Side-chain changes in a minibinder against a MORN repeat variant

The target was a MORN repeat variant from Chryseobacterium taklimakanense, and the sequence used may cover only one domain of the protein. The site consisted mainly of β-strands, with a few loop residues, and presented a mixture of aromatic and charged side chains.

Target sequence: MFFMICCTPKKVNQYVKINGAQLRDGLWLESYDSDIGKLQAKGRYYKGEKVGIWKTSFQGKKYQKDVIKDGIIKTKIYHANGKIMQKGQSRTDISSNERHWYYFGDWKYYDDKGKILFIRKYVLGKKVDSINMKK

Starting design, a minibinder of 78 residues: MLEVSQYIKTVKALGQRFTLSVTVLEDDEDDLFAFIEYQSDDGPPKSVLVPLTDPDNAYKEALRIGLRLVKAEAEKNA

Folding the sequences together gives this model.
Amino acid sequence: MFFMICCTPKKVNQYVKINGAQLRDGLWLESYDSDIGKLQAKGRYYKGEKVGIWKTSFQGKKYQKDVIKDGIIKTKIYHANGKIMQKGQSRTDISSNERHWYYFGDWKYYDDKGKILFIRKYVLGKKVDSINMKK
Amino acid sequence: MLEVSQYIKTVKALGQRFTLSVTVLEDDEDDLFAFIEYQSDDGPPKSVLVPLTDPDNAYKEALRIGLRLVKAEAEKNA
Repeated sequence: MFFMICCTPKKVNQYVKINGAQLRDGLWLESYDSDIGKLQAKGRYYKGEKVGIWKTSFQGKKYQKDVIKDGIIKTKIYHANGKIMQKGQSRTDISSNERHWYYFGDWKYYDDKGKILFIRKYVLGKKVDSINMKK
Repeated sequence: MLEVSQYIKTVKALGQRFTLSVTVLEDDEDDLFAFIEYQSDDGPPKSVLVPLTDPDNAYKEALRIGLRLVKAEAEKNA
């Protein structure tokens, strides 16, 4: 019984069809270009929406981590040495025909020794303050 | 440039359905731009990058420009 093919390995990069639309679902491996080069991202979709923990790597090293819950995305981006370069949060507001993503609250920026450099404050994607900590 | 917000909306114009995406970006001098992309169900995607002039209402300005572009495209397709 356990040697039968009834339990095929789960595939990545799958879709589900909902109301005539093909939506990403389950485990996804994504590759995309950026200012620093090609990035690889890994995480899960639920009916077209990113959920849970998303990890992005650059040249095999951690670059970004997103923790997604209740429409809020908590983001950390890392220096090559693994120390936090920046962290903050964004939100996605979803309704029947609209989707609005934006930075909000404090975004903190650090040097590669862990010293805070500056804080930017956002309201609905608008930078409303910038506090410079380093001289 | 840094993307700081994005708005995606389904818009109907002259019986046509469009996906409209407006992305607000900041440059190094805190100037604001909108990257606006729109596509009808049957047409190719189109996009523009435009400067924004009202920093307090950047999202509303970007959306207003995007809606004008969709309306013009719908009239062209009719």

All structures were computed, and every statement about binding rests on a predicted score for the interface, with nothing measured experimentally.

In the starting design, the binder's first strand paired with a strand of the target. Binder residues Val4, Gln6, Ile8 and Thr10 formed backbone hydrogen bonds with target residues Tyr103, Trp101, Arg99 and Asn97, respectively. Away from this strand, the binder's Glu26 and Asp30 formed salt bridges with target Lys127, and its Asp56 paired with target Lys126.

Round 1. With glutamate in place of Leu2, near the beginning of the binder's first strand, the design scored far above the start. Leucine had only grazed target Tyr103, Arg120 and Tyr122. Glutamate formed hydrogen bonds with target Gln86, Tyr103 and Tyr109, lay against Tyr103 and made a salt bridge with Arg120. A carboxylate can accept hydrogen bonds from amide and hydroxyl groups, as leucine cannot, which probably explained the gain. Nearby, binder Met1 gained a backbone hydrogen bond to target Asp35, while binder Glu3 and Val4 settled against target Trp101 and Tyr103, respectively. The change was carried forward.

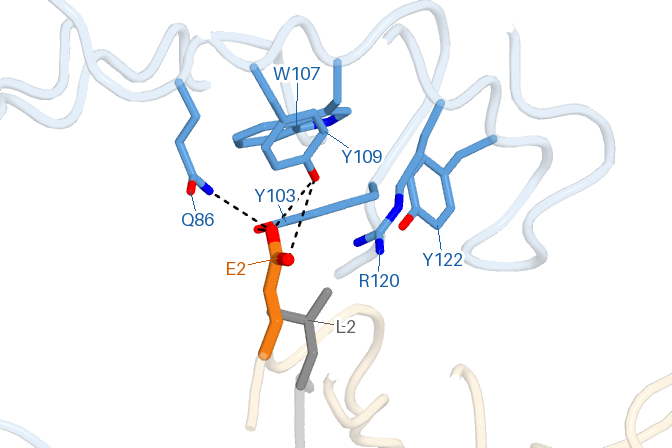
Glutamate (orange) in place of binder Leu2 (gray), with target Gln86, Tyr103, Trp107, Tyr109, Arg120 and Tyr122 in blue. Only one of the repeated predictions is pictured each time, with dashes for its possible hydrogen bonds; the description keeps to bonds found in a majority of the models.

Round 2. Histidine in place of Tyr7, further along the binder's first strand, scored about level with the best design so far. Both side chains rested against target His100 and formed a hydrogen bond with it. A smaller polar ring therefore seemed able to do the same job, and Tyr7 was retained.

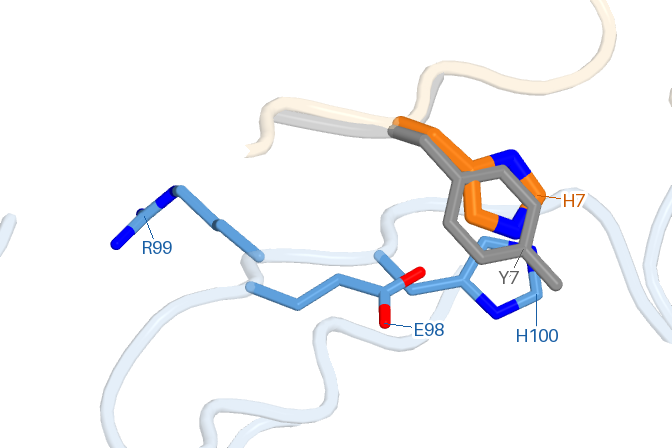
Histidine in place of binder Tyr7, with target Glu98, Arg99 and His100.

Round 3. With phenylalanine in place of binder Glu2, the modelled interface deteriorated. The hydrogen bonds to target Gln86, Tyr103 and Tyr109 and the salt bridge to Arg120 gave way to faint contact with Tyr103 and Arg120. Despite the tyrosines in this patch, a nonpolar ring apparently could not make up for the polar interactions. Glu2 stayed.

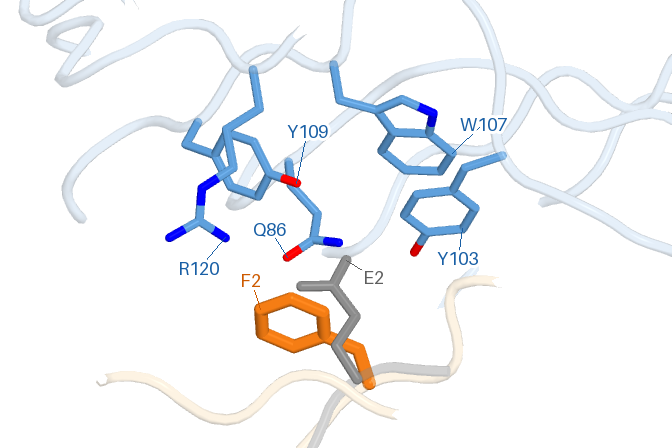
Phenylalanine in place of binder Glu2, with target Gln86, Tyr103, Tyr109 and Arg120.

Round 4. Alanine in place of Ser5, in the binder's first strand, left the score essentially unchanged. Either residue sat against target Tyr102, suggesting that the serine hydroxyl added little to the contact a small side chain made with this ring. The change was not adopted.

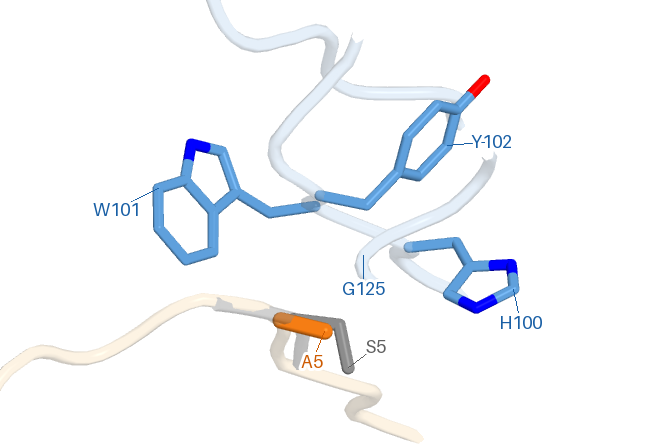
Alanine in place of binder Ser5, with target His100, Trp101, Tyr102 and Gly125.

Round 5. The design with leucine in place of Lys9, late in the first strand, was predicted to bind more weakly than the best design so far. Lysine had lain along target Glu98, whereas leucine only brushed target Asn97. A long, flexible, positively charged side chain was probably a better neighbour for the acidic residue, and Lys9 was kept.

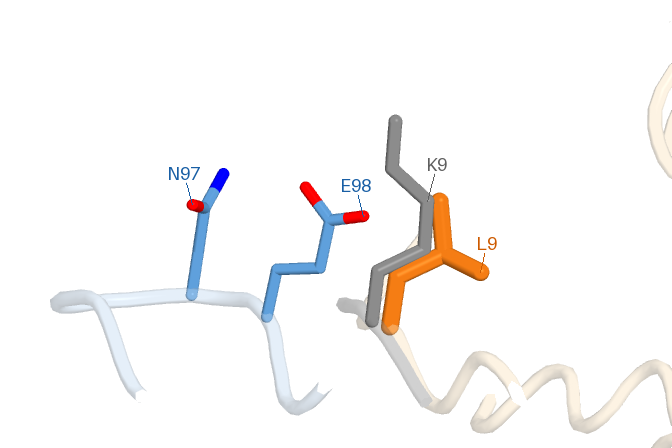
Leucine in place of binder Lys9, with target Asn97 and Glu98.

Round 6. Glutamate in place of binder Tyr7 scored far below the best design so far. Tyrosine had provided a hydrogen bond and close contact with target His100, but the variant could not be placed reliably on the target, so its contacts were unknown. Loss of the ring and repulsion from nearby target Glu98 were both plausible causes, and either would fit the tolerance of histidine here. Tyr7 remained.

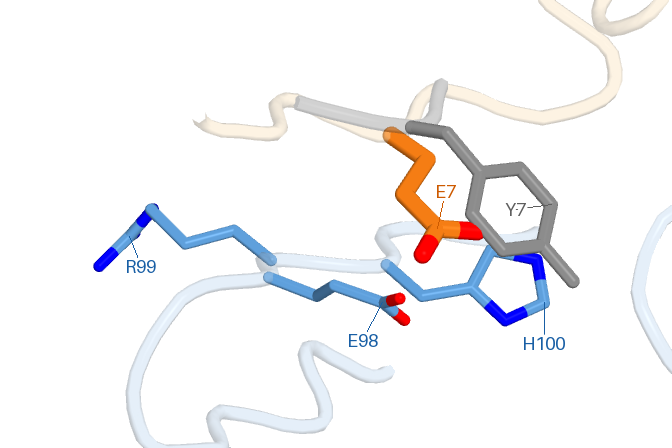
Glutamate in place of binder Tyr7, with the variant overlaid on the earlier design's pose beside target Glu98, Arg99 and His100.

Round 7. With serine in place of binder Glu2, the modelled interface deteriorated sharply. Serine held no persistent contact with the target, giving up the interactions with Gln86, Tyr103, Tyr109 and Arg120. Although polar, it was uncharged and probably too short to reach these partners, or even to make the light contact that phenylalanine had made. The change was discarded.

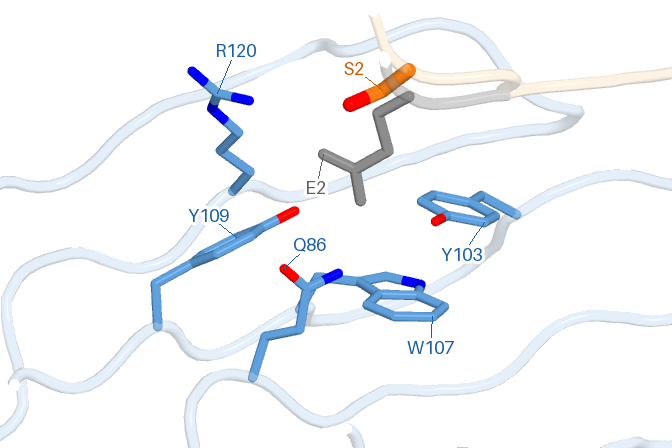
Serine in place of binder Glu2, with target Gln86, Tyr103, Tyr109 and Arg120.

Round 8. Isoleucine in place of binder Lys9 scored below the best design so far. It made only glancing contact with target Asn97 and Glu98, where lysine had fitted closely against Glu98. Together with the leucine result, this suggested that branched hydrocarbons lacked the reach or the charge that suited this polar spot. Lys9 was again retained.

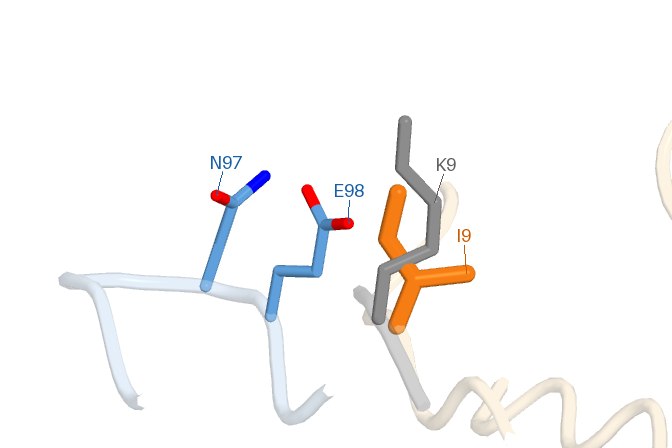
Isoleucine in place of binder Lys9, with target Asn97 and Glu98.

Round 9. Proline in place of Asp56, in a binder loop, made no appreciable difference to predicted binding. Aspartate had pressed against target Lys126 in a salt bridge, while proline scarcely reached that residue. The ion pair apparently contributed little overall, as is common when water competes for the charges. Asp56 stayed in the design.

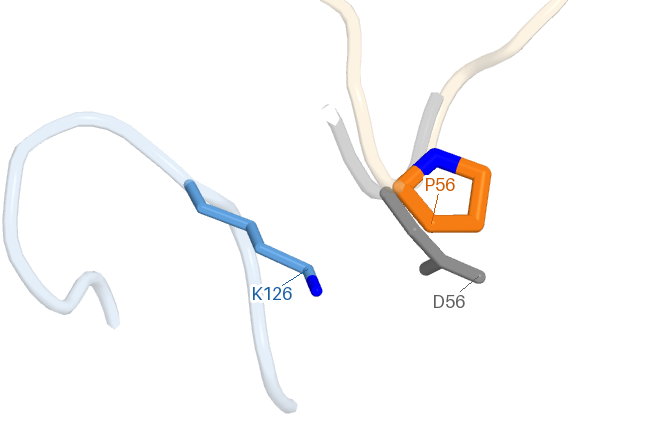
Proline in place of binder Asp56, with target Lys126.

Round 10. With valine in place of Ile8, in the first strand, the design scored on a par with the best design so far. Both residues bonded to target Arg99 from backbone to backbone. Both are also β-branched and well suited to strands, which may explain why the shorter side chain was tolerated. Ile8 was kept.

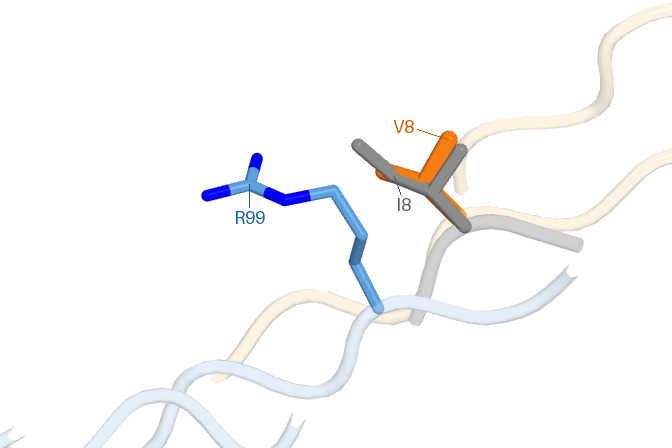
Valine in place of binder Ile8, with target Arg99.

Round 11. Isoleucine in place of Glu2 gave a design that was predicted to bind more weakly. Glutamate's hydrogen bonds and salt bridge disappeared, leaving marginal contact with target Tyr103 and Tyr122. Binder Met1 also lost its backbone hydrogen bond to target Asp35. Like leucine and phenylalanine, isoleucine had no side-chain group to accept hydrogen bonds, the likely reason that it fell short. The change was dropped.

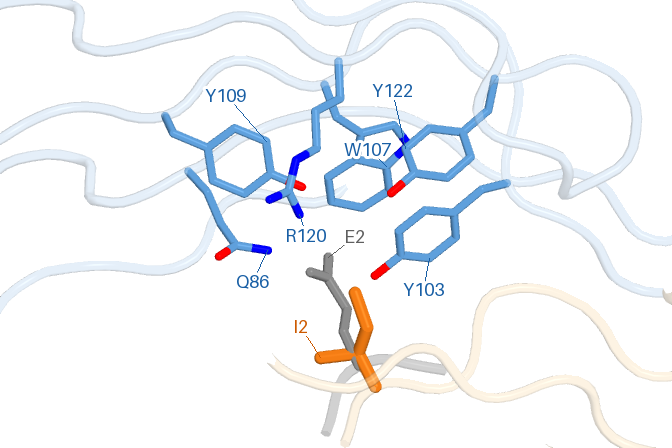
Isoleucine in place of binder Glu2, with target Gln86, Tyr103, Tyr109, Arg120 and Tyr122.

Round 12. With glutamate in place of Tyr59, in the binder's first helix, the modelled interface improved. Tyrosine had made no lasting contact with the target, but glutamate lay against target His100 and formed a hydrogen bond with it. A histidine ring can donate a hydrogen bond to a carboxylate, and the gain probably came from the helix now engaging a residue that binder Tyr7 already contacted from the strand. Glu59 was carried forward alongside Glu2.

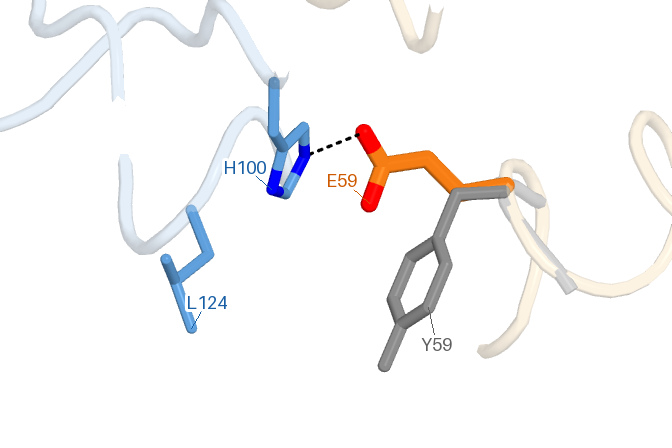
Glutamate in place of binder Tyr59, with target His100 and Leu124.

Round 13. Asparagine in place of Asp42, in a binder loop, scored about the same as the best design so far. Neither residue engaged the target consistently, so removing the charge presumably had little bearing on the interface. Asp42 was retained.

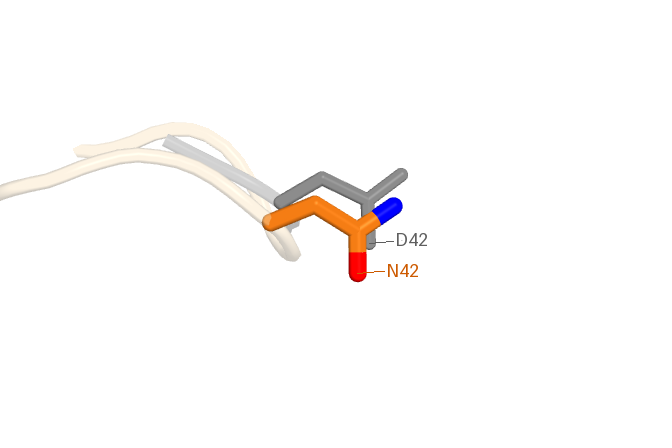
Asparagine in place of binder Asp42, with no target residue near enough to be drawn.

Round 14. The design with alanine in place of Glu3, in the first strand, was predicted to bind more tightly than the best design so far. Both residues rested on target Trp101, so the contacts did not explain the difference. Possibly a methyl group met the indole ring without the cost of holding a flexible, charged side chain beside it. Ala3 was carried forward with Glu2 and Glu59.

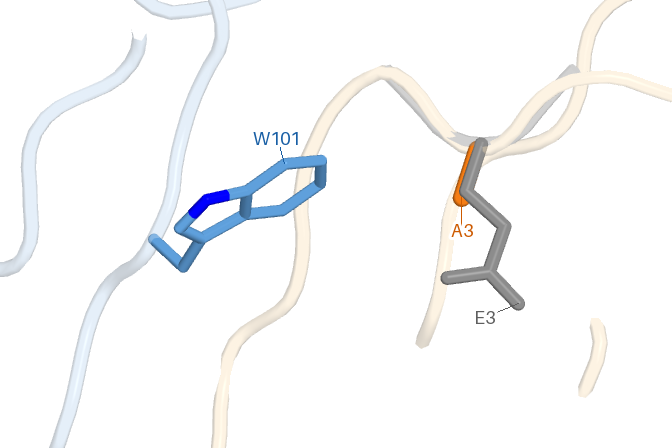
Alanine in place of binder Glu3, with target Trp101.

Round 15. Asparagine in place of Asp42, now in the design carrying Ala3, again left the score about where it was. The loop position had no stable contact with the target before or after the change, and aspartate stayed.

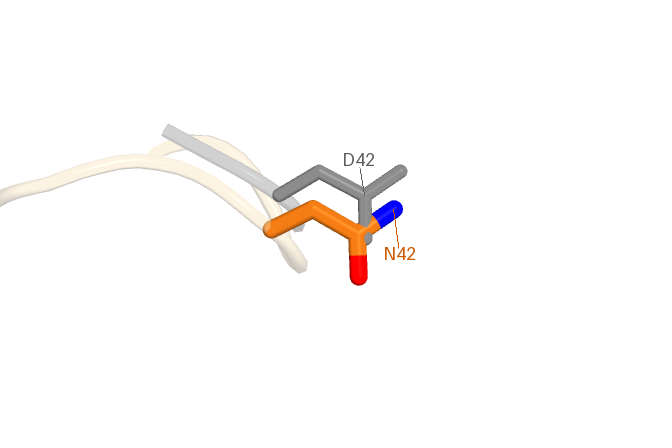
Asparagine in place of binder Asp42, with no target residue within drawing range.

Round 16. Proline in place of binder Glu2 scored below the best design so far. In that design, glutamate formed hydrogen bonds with target Gln86, Tyr103 and Tyr109 and lay against both tyrosines, although the salt bridge to Arg120 was no longer seen. Proline kept only a slight contact with Tyr103. As with the other replacements here, loss of the hydrogen bonds was the likely cause, and Glu2 was kept.

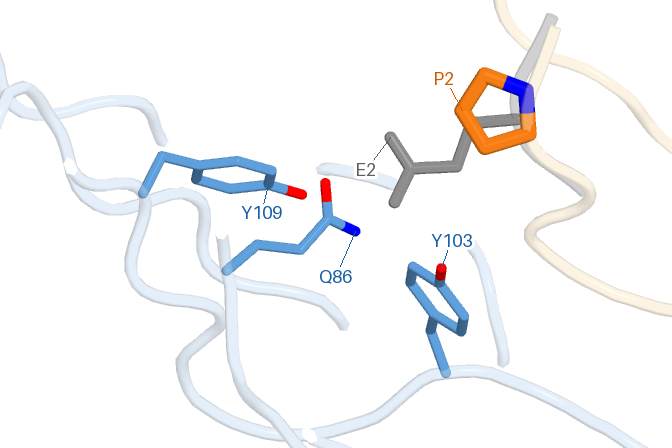
Proline in place of binder Glu2, with target Gln86, Tyr103 and Tyr109.

Round 17. With serine in place of Asp27, in the binder's second strand, the modelled interface neither improved nor deteriorated noticeably. Unlike the neighbouring binder Glu26, this position made no sustained contact with the target with either side chain. The change was not adopted.

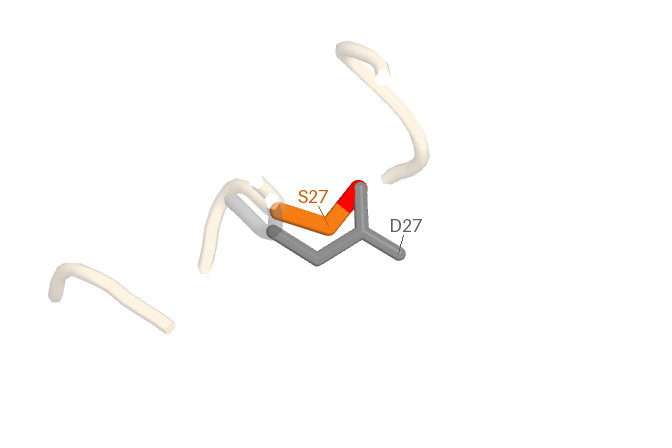
Serine in place of binder Asp27, with no target residue close enough to be shown.

The best design overall came from round 14 and carried glutamate in place of Leu2, alanine in place of Glu3 and glutamate in place of Tyr59. It scored far above the starting design, and its interface was predicted with confidence.

Final design: MEAVSQYIKTVKALGQRFTLSVTVLEDDEDDLFAFIEYQSDDGPPKSVLVPLTDPDNAEKEALRIGLRLVKAEAEKNA

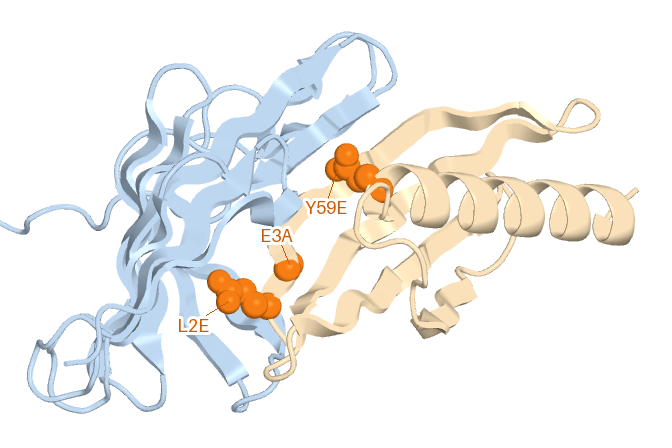
The whole final complex, with the target in pale blue, the binder in pale orange and the side chains that differ from the start as orange spheres.

Against this target, the predictions favored a binder strand that paired with the target backbone between Asn97 and Tyr103, using binder positions 4, 6, 8 and 10. The clearest side-chain preference was for glutamate at binder position 2, within hydrogen-bonding reach of target Gln86, Tyr103 and Tyr109. They also favored alanine over glutamate at position 3 against target Trp101, a polar ring such as tyrosine or histidine at position 7 against target His100, lysine at position 9 beside target Glu98, and glutamate at helix position 59 as a further partner for His100.

Serine and alanine served about equally at binder position 5, as did isoleucine and valine at position 8, and the changes tried at positions 27, 42 and 56 mattered little. Binder Glu26 and Asp30 still formed salt bridges with target Lys127 in the final model, but their contribution was not tested. The choices to avoid, according to the predictions, were hydrophobic residues, proline and especially serine at position 2, glutamate at position 7, and branched hydrophobic residues at position 9.